# Changes to an antibody Fv against a bacterial cold-shock protein

The target was a bacterial cold-shock protein: MATGTVKFFNDQKGFGFIKPEDGSNDVFVHRSNIETADQTLFDNQRVEFELGEGRKGPEAKNVRPL

The starting antibody Fv was: VH: EVKLVESGGGLVKPGGSLKLSCAASGFTFSDYNMSWVRQTPEKRLEWVATINYDGSKTYSLDSVKGRFTFFRDNARNTLYLQMSSLRSEDTAMYFCSRKDPGIGLAYWGQGTLVTVSS VL: DVLMTQTPLSLPVGLGDQASISCRSSQSLSAGEGNYRLEWYLQKPGQSPKLLIYKGSNRASGVPDRFSGSGSGTDFTLKISRVEAEDLGVYYCFQTLRRLATFGGGTKLEIK

Computed backbone of the complex, before any changes:
Amino acid sequence: MATGTVKFFNDQKGFGFIKPEDGSNDVFVHRSNIETADQTLFDNQRVEFELGEGRKGPEAKNVRPL
Amino acid sequence: EVKLVESGGGLVKPGGSLKLSCAASGFTFSDYNMSWVRQTPEKRLEWVATINYDGSKTYSLDSVKGRFTFFRDNARNTLYLQMSSLRSEDTAMYFCSRKDPGIGLAYWGQGTLVTVSS
Amino acid sequence: DVLMTQTPLSLPVGLGDQASISCRSSQSLSAGEGNYRLEWYLQKPGQSPKLLIYKGSNRASGVPDRFSGSGSGTDFTLKISRVEAEDLGVYYCFQTLRRLATFGGGTKLEIK
């Protein structure tokens, strides 16, 4: 389990990136992995997530607001 | 014109089942997450579930997990709620609503009444 | 889970008066700088709920400017600057920030 800050989230396209607090590379997030009733994220929002594998490389899974 | 019409409500006994439908028109149904919200006889509003645009993921109240199944048929522009093991506390007017990204529940149907009574 | 507490439960007002309705959440509804996942809905008698305010302070399409939302963190307020007869009904706050979305218990606006 990791933590990070949302770099951006494009609500229309349903994806964004998370900047991990540990300084590692930005991680892709798709709306389908956002565990909120809204299935959206906002710039600068703090989140927890699990680093997983997507079709195009590393992807955030089980993304939840902090 | 965005239009949502719920149906399938009725009177059932505890332990019974009902299937609710929400017919959608006036927008591209498969572009939108959809929600079920219910209103109790005491006029309290309860969010029940949200199902994402392609039906692949559902978030719901813990109290309905295992009893309610949420799905959608994007080819028929219809949202469904299959209820089973109904309890008296499930008595409510059930609304479907379109979730508008970044905004909220901007469009609601008129509701369908479910009464669970002995 | 986020508890949403509305006060008052019932609010009698005279036509033309200002009305103020409070919503307090058990957890912060901040979703990043200046963004709050707090919405206000009005249900008029015999009607479905209608969205009034989103993100704490933004009026939904077609909502008169006499409605305003404010607040931050856990404390939010809906104000009606000059109550009209058509404003009668029950007002609900609603949050969608967490895994389970939750409504407040409602505030019934009554005309004296």

All structures and binding effects described here were computed, not measured.

## H:T50E

The first mutant changed H:T50 of CDR-H2, which grazed target A37, to glutamate. (H: and L: mark the heavy and light chains, target residues have no prefix, and each chain is numbered sequentially.) It was predicted to bind more weakly, and the starting design remained the current lead. No reliable pose emerged, though an added negative charge may have been unwelcome near D38.

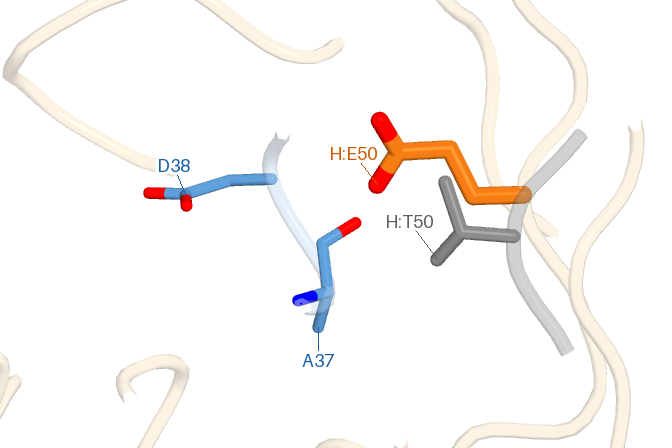
H:T50E beside A37 and D38, with the old side chain gray, the new one orange and target residues blue. Only one of the repeated predictions is pictured each time, with dashes for its possible hydrogen bonds; the discussion ignores those that don't recur across predictions.

## L:A31N

Asparagine replaced L:A31, a CDR-L1 residue that rested against F42. The change was computed to be unfavorable, and the complex could not be modelled with confidence. A polar amide probably suited the aromatic ring less well than a small methyl group.

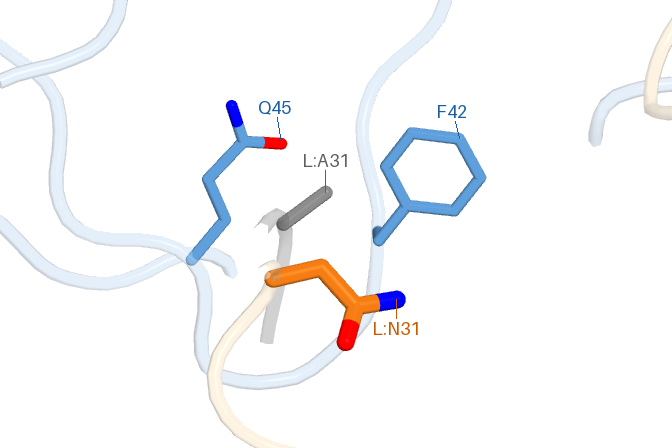
L:A31N near F42 and Q45, with the mutant laid onto the earlier pose.

## H:Y59R

In CDR-H2, H:Y59 hydrogen-bonded to the I34 backbone and lay against E35 and Q39. Arginine left predicted binding about the same and was not kept. It bonded to the backbones of I34 and T36, touched E35 and A37, and formed a salt bridge with E35. The cost of desolvating and ordering a flexible, charged side chain may have offset these gains.

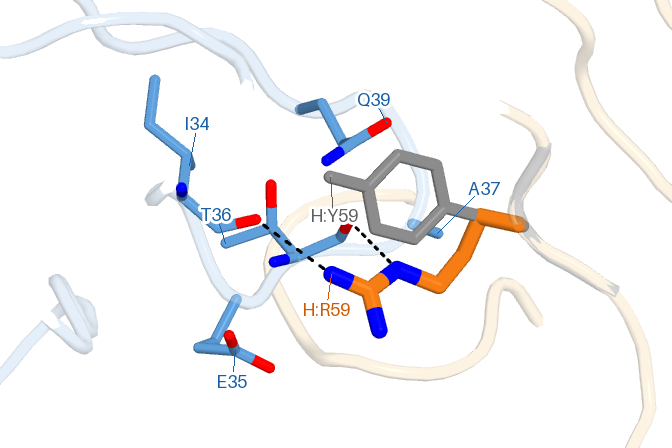
H:Y59R with I34, E35, T36, A37 and Q39, the old binder laid onto the new pose.

## H:N52Y

H:N52 of CDR-H2, in marginal contact with Q39, became tyrosine. This was predicted to weaken binding. The mutant had no dependable pose, so crowding by the larger ring is only a possible explanation.

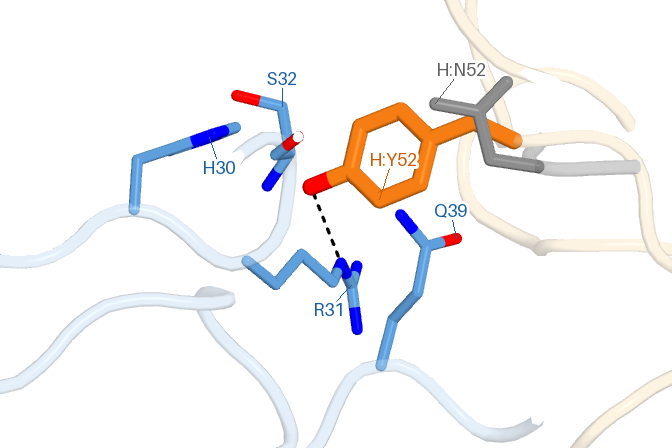
H:N52Y near H30, R31, S32 and Q39 of the target.

## L:R99H

Histidine took the place of L:R99, which brushed E35, T36 and A37 from CDR-L3. The mutant was predicted to bind more weakly, and its placement on the target was uncertain. The faint original contacts did not explain the loss.

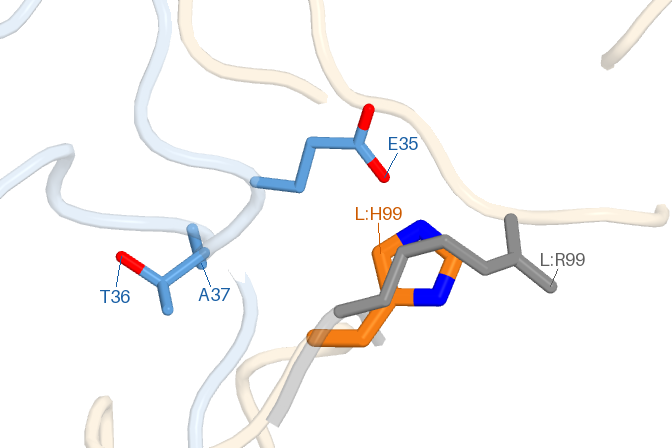
L:R99H alongside E35, T36 and A37.

## H:Y53F

This change removed the hydroxyl from H:Y53, a CDR-H2 residue that leaned on R31. It was computed to be roughly neutral, and the current lead stayed unchanged. Phenylalanine met R31 as tyrosine had, suggesting that the ring was enough for this contact.

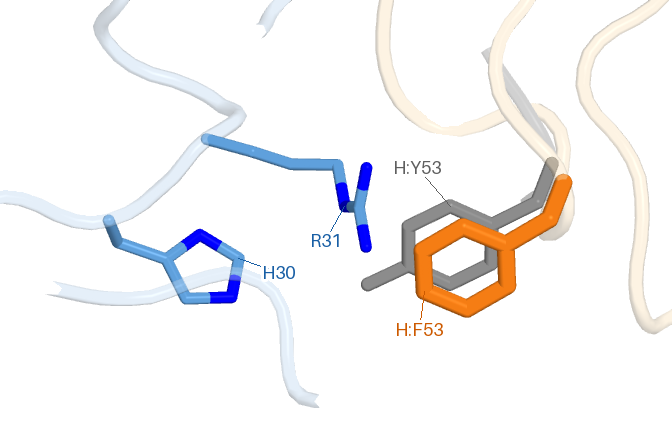
H:Y53F beside target H30 and R31.

## H:G104A

H:G104 of CDR-H3, which had no persistent target contact, became alanine. The mutant was predicted to bind more tightly and became the current lead. The alanine only grazed D38, but H:T50 gained a hydrogen bond to the A37 backbone, and H:K99 moved its salt bridge from D38 to D11. Since alanine restricts the backbone more than glycine does, the benefit may have come from settling the loop.

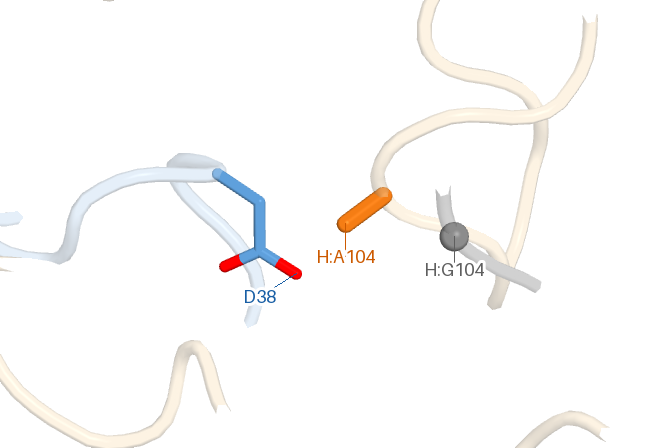
H:G104A next to D38.

## H:Y53L/L:T96I/L:R98N/L:A101L

Four changes came together. H:Y53 had lain against target H30 and R31, hydrogen-bonding to the former. In CDR-L3, L:T96 had touched and hydrogen-bonded to D38, L:R98 had bonded to the backbones of A37 and P65, and L:A101 had skimmed A37.

The set was computed to be strongly unfavorable and gave no trustworthy pose. Isoleucine lacks the hydroxyl that threonine can offer a carboxylate, but no single change could be blamed.

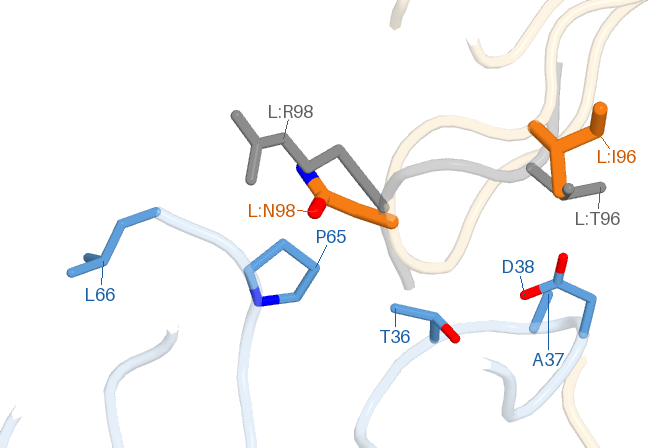
L:R98N and L:T96I with T36, A37, D38, P65 and L66 of the target.

## L:L97A

L:L97 of CDR-L3, lightly touching T36, Q45 and P65, was shortened to alanine. This was predicted to weaken binding greatly, and no pose could be assigned with confidence. Such light contacts hardly explained the size of the loss, although the leucine may have filled space or supported its loop.

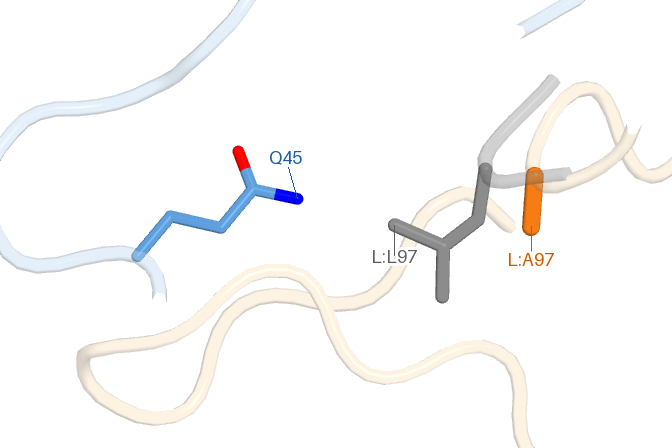
L:L97A near Q45.

## L:E33D

Aspartate replaced L:E33, a CDR-L1 residue that lay against N44 and hydrogen-bonded to it. The mutant was predicted to bind far more weakly and lacked a reliable pose. Because the charge was preserved, shorter reach or an altered loop conformation seemed the likelier cause.

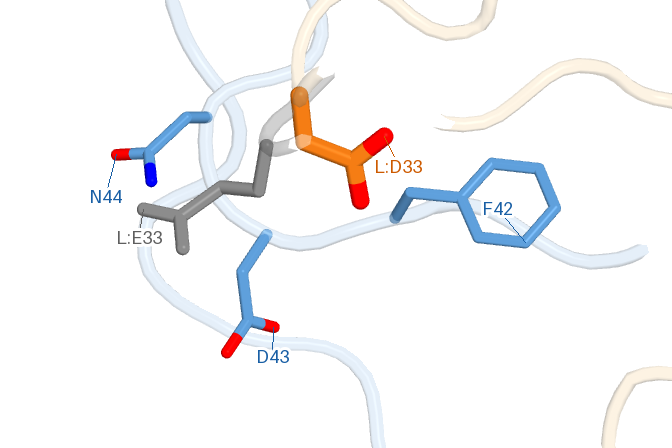
L:E33D beside F42, D43 and N44.

## L:R37Y

L:R37 of CDR-L1, which formed a salt bridge with D38 and touched F42, became tyrosine. The change was predicted to strengthen binding greatly and joined H:G104A in the current lead. The tyrosine nestled among T36, D38, F42, Q45 and P65, hydrogen-bonding to Q45 and the T40 backbone.

The pose shifted as well. L:K55 gained a salt bridge with D11, and L:T96 a backbone hydrogen bond with A37. Against this, L:E39 approached the like-charged D38, H:W47 and H:T50 lost their contacts with A37, and H:Y53 left R31. Filling the site while satisfying its polar groups apparently outweighed those costs and the lost arginine salt bridge.

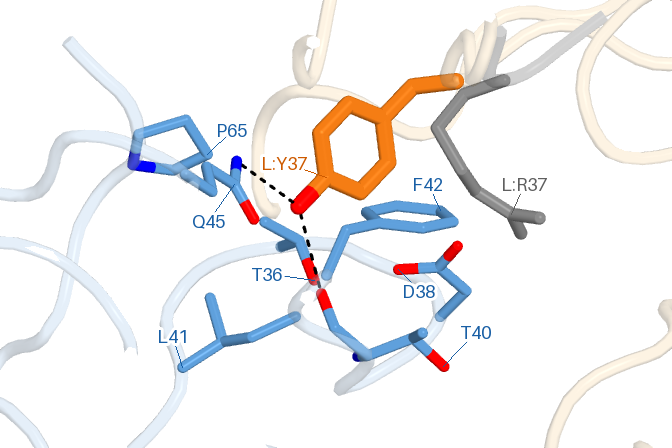
L:R37Y among target T36, D38, T40, L41, F42, Q45 and P65.

## L:Y37F

Phenylalanine removed the hydroxyl through which L:Y37 bonded to T40 and Q45. The change was computed to be strongly unfavorable. The ring still met T36, F42, Q45 and P65, but its hydrogen bonds and D38 contact were gone. The salt bridge from L:K55 to D11 also broke, while H:K99 regained one with D38. Unlike the hydroxyl of H:Y53, this one appeared to anchor the interface.

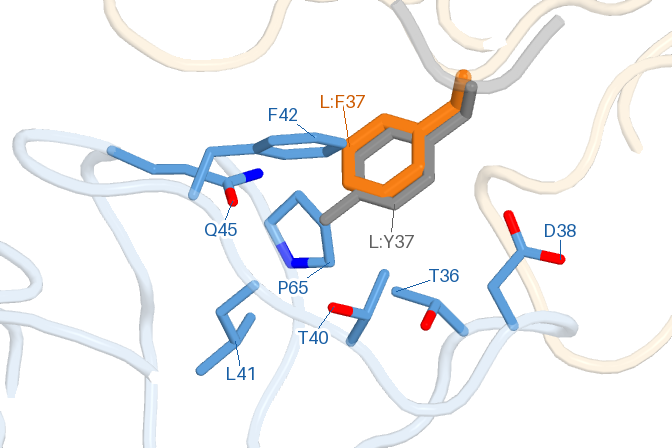
L:Y37F with target T36, D38, T40, L41, F42, Q45 and P65.

## H:K57R/H:G102L/L:A31D/L:R98S

Before these four changes, H:K57 had grazed S32 and N33, H:G102 had brushed D11 and T40, and L:A31 had rested on F42. L:R98 had bonded to the A37 and P65 backbones while lying near the like-charged R64.

The mutant was predicted to bind far more weakly, with no dependable pose. Any relief of repulsion from R64 was apparently insufficient, but the individual effects could not be separated.

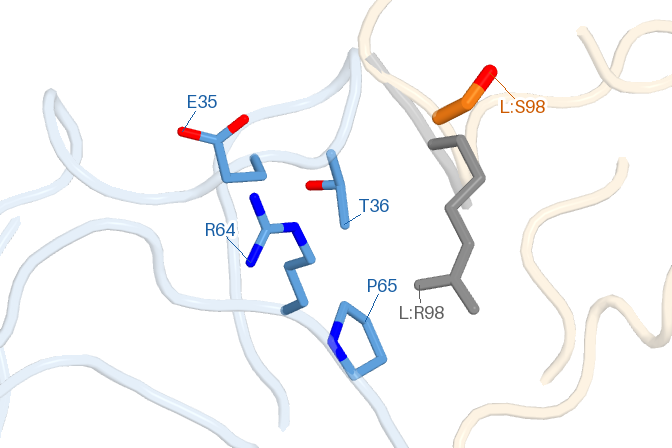
L:R98S near E35, T36, R64 and P65.

## H:G102E

H:G102 of CDR-H3, in faint contact with D11 and T40, was changed alone to glutamate. This was predicted to weaken binding sharply. The new residue lay against D11 and bonded to it through its backbone, but D11 lost its salt bridge with L:K55. Adjacent negative charges may have been costly, or the loop may have needed glycine's small size and flexibility.

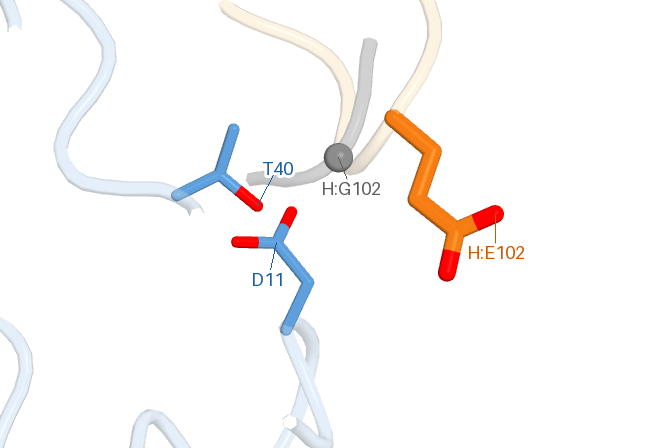
H:G102E beside D11 and T40.

## L:E33H

Histidine replaced L:E33, the hydrogen-bonding partner of N44. The mutant was predicted to bind more weakly. It still touched N44 but lost the bond, while L:A31 gained contact with Q45. The penalty was milder than with aspartate, perhaps because histidine could still reach N44.

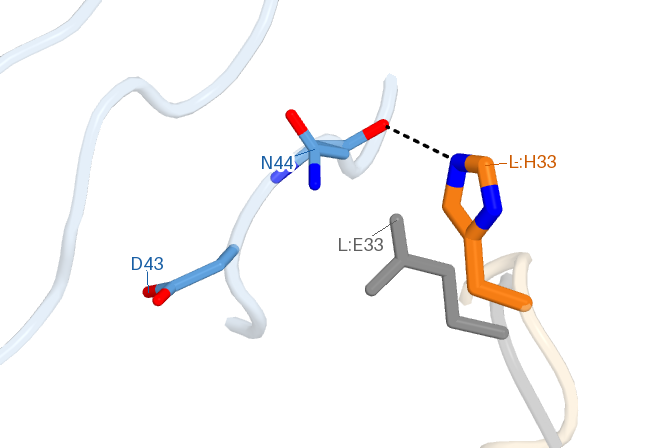
L:E33H next to D43 and N44.

## L:Y37T

Threonine replaced L:Y37, which sat among T36, D38, F42, Q45 and P65 and bonded to T40 and Q45. The change was computed to be highly unfavorable. Of those contacts, only F42 remained, and the links from L:K55 to D11 and L:T96 to A37 disappeared. Renewed contacts by H:Y53 and H:Y59 did not compensate. A hydroxyl evidently needed the ring's reach and bulk to be useful here.

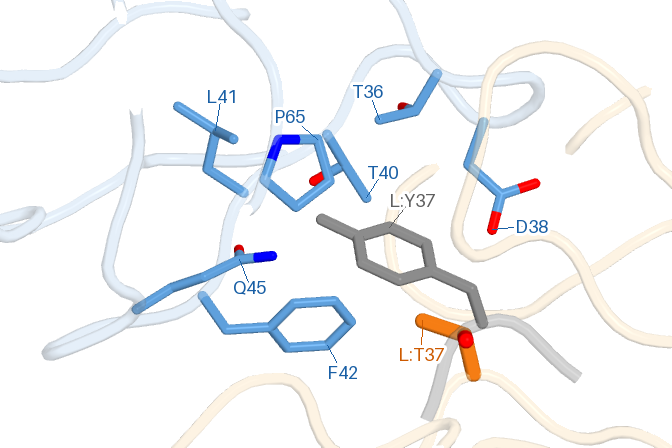
L:Y37T among target T36, D38, T40, L41, F42, Q45 and P65.

## H:T58I/H:K99G/L:G32T/L:R99V

Of the four residues changed, H:T58 and L:G32 had made no lasting target contact, and H:K99 had lain against D38. L:R99 had engaged E35 through packing, a salt bridge and a backbone hydrogen bond.

The mutant was predicted to bind more tightly and became the current lead. L:T32 touched Q45 and L:V99 kept the backbone bond to E35, whereas H:I58 and H:G99 made no persistent contact. Elsewhere, the H:D31 backbone bonded to R31, H:W47 met A37 and H:Y53 met target H30. The hydrogen bonds from L:E33 to N44 and L:R98 to A37 were lost. Better overall packing may have explained the gain, but no change could be credited alone.

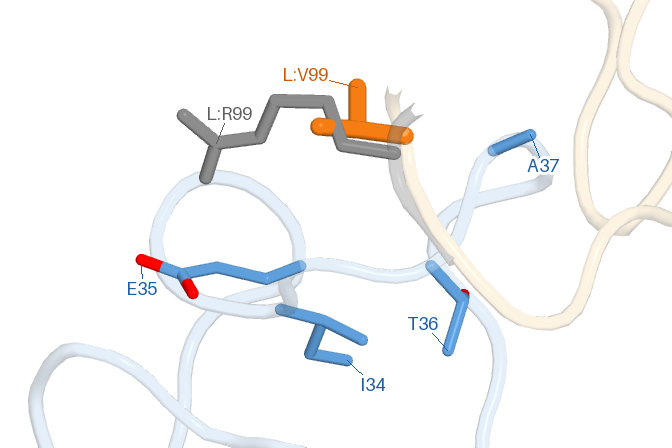
L:R99V alongside I34, E35, T36 and A37.

## L:N35V

L:N35, which rested against F42 from CDR-L1, became valine. The change was predicted to weaken binding and was dropped. Valine still touched F42, L:T32 joined it there, and L:R98 bonded to the P65 backbone, while L:A31 lost contact with Q45. These exchanges did not clearly account for the result.

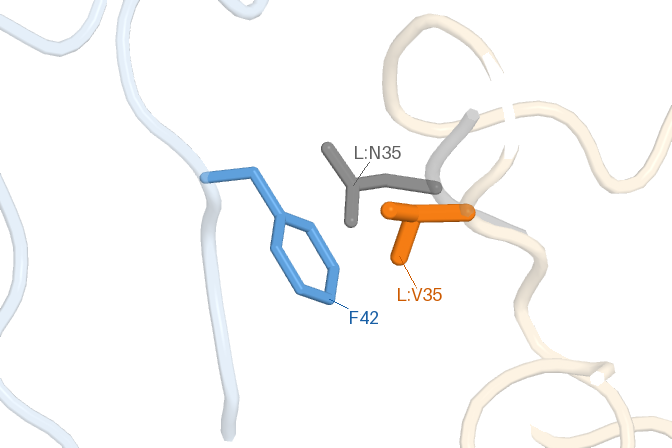
L:N35V beside F42.

## The resulting design

The best design overall carried H:T58I/H:K99G/H:G104A/L:G32T/L:R37Y/L:R99V. It was predicted to bind far more tightly than the starting Fv, and its interface was modelled with confidence.

Its sequence was: VH: EVKLVESGGGLVKPGGSLKLSCAASGFTFSDYNMSWVRQTPEKRLEWVATINYDGSKIYSLDSVKGRFTFFRDNARNTLYLQMSSLRSEDTAMYFCSRGDPGIALAYWGQGTLVTVSS VL: DVLMTQTPLSLPVGLGDQASISCRSSQSLSATEGNYYLEWYLQKPGQSPKLLIYKGSNRASGVPDRFSGSGSGTDFTLKISRVEAEDLGVYYCFQTLRVLATFGGGTKLEIK

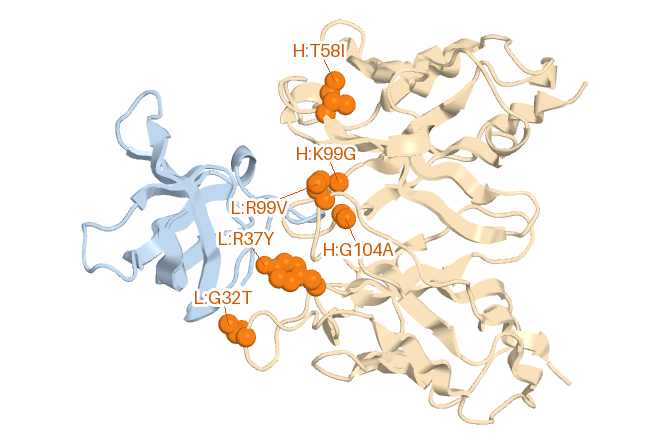
The whole final complex, with the target pale blue, the binder pale orange and side chains that differ from the start as orange spheres.

## What the predictions favored

Above all, the predictions favored tyrosine at L:37, with its ring among T36, F42 and P65 and its hydroxyl bonded to Q45 and the T40 backbone. Neither a ring nor a hydroxyl sufficed alone. Around it, the small L:A31, L:T32 and L:N35 covered F42 and Q45, and L:K55 supplied a positive partner for D11.

In CDR-L3, the favored arrangement had L:T96 bonded to A37 and D38, a full-sized leucine at L:97 against P65, and a backbone bond from L:99 to E35 that needed no accompanying salt bridge. In the heavy chain, it had alanine at H:104 against A37 and D38, an aromatic ring at H:53 by R31, and the polar H:N33 and H:N52 bonded to Q39.

The predictions disfavored glutamate at H:50 or H:102, near the target's aspartates, as well as tyrosine at H:52, asparagine at L:31, valine at L:35 and histidine at L:99. Glutamate was preferred to aspartate or histidine at L:33, although its bond to N44 did not persist. Overall, close fit with well-placed hydrogen bonds appeared to matter more than additional salt bridges.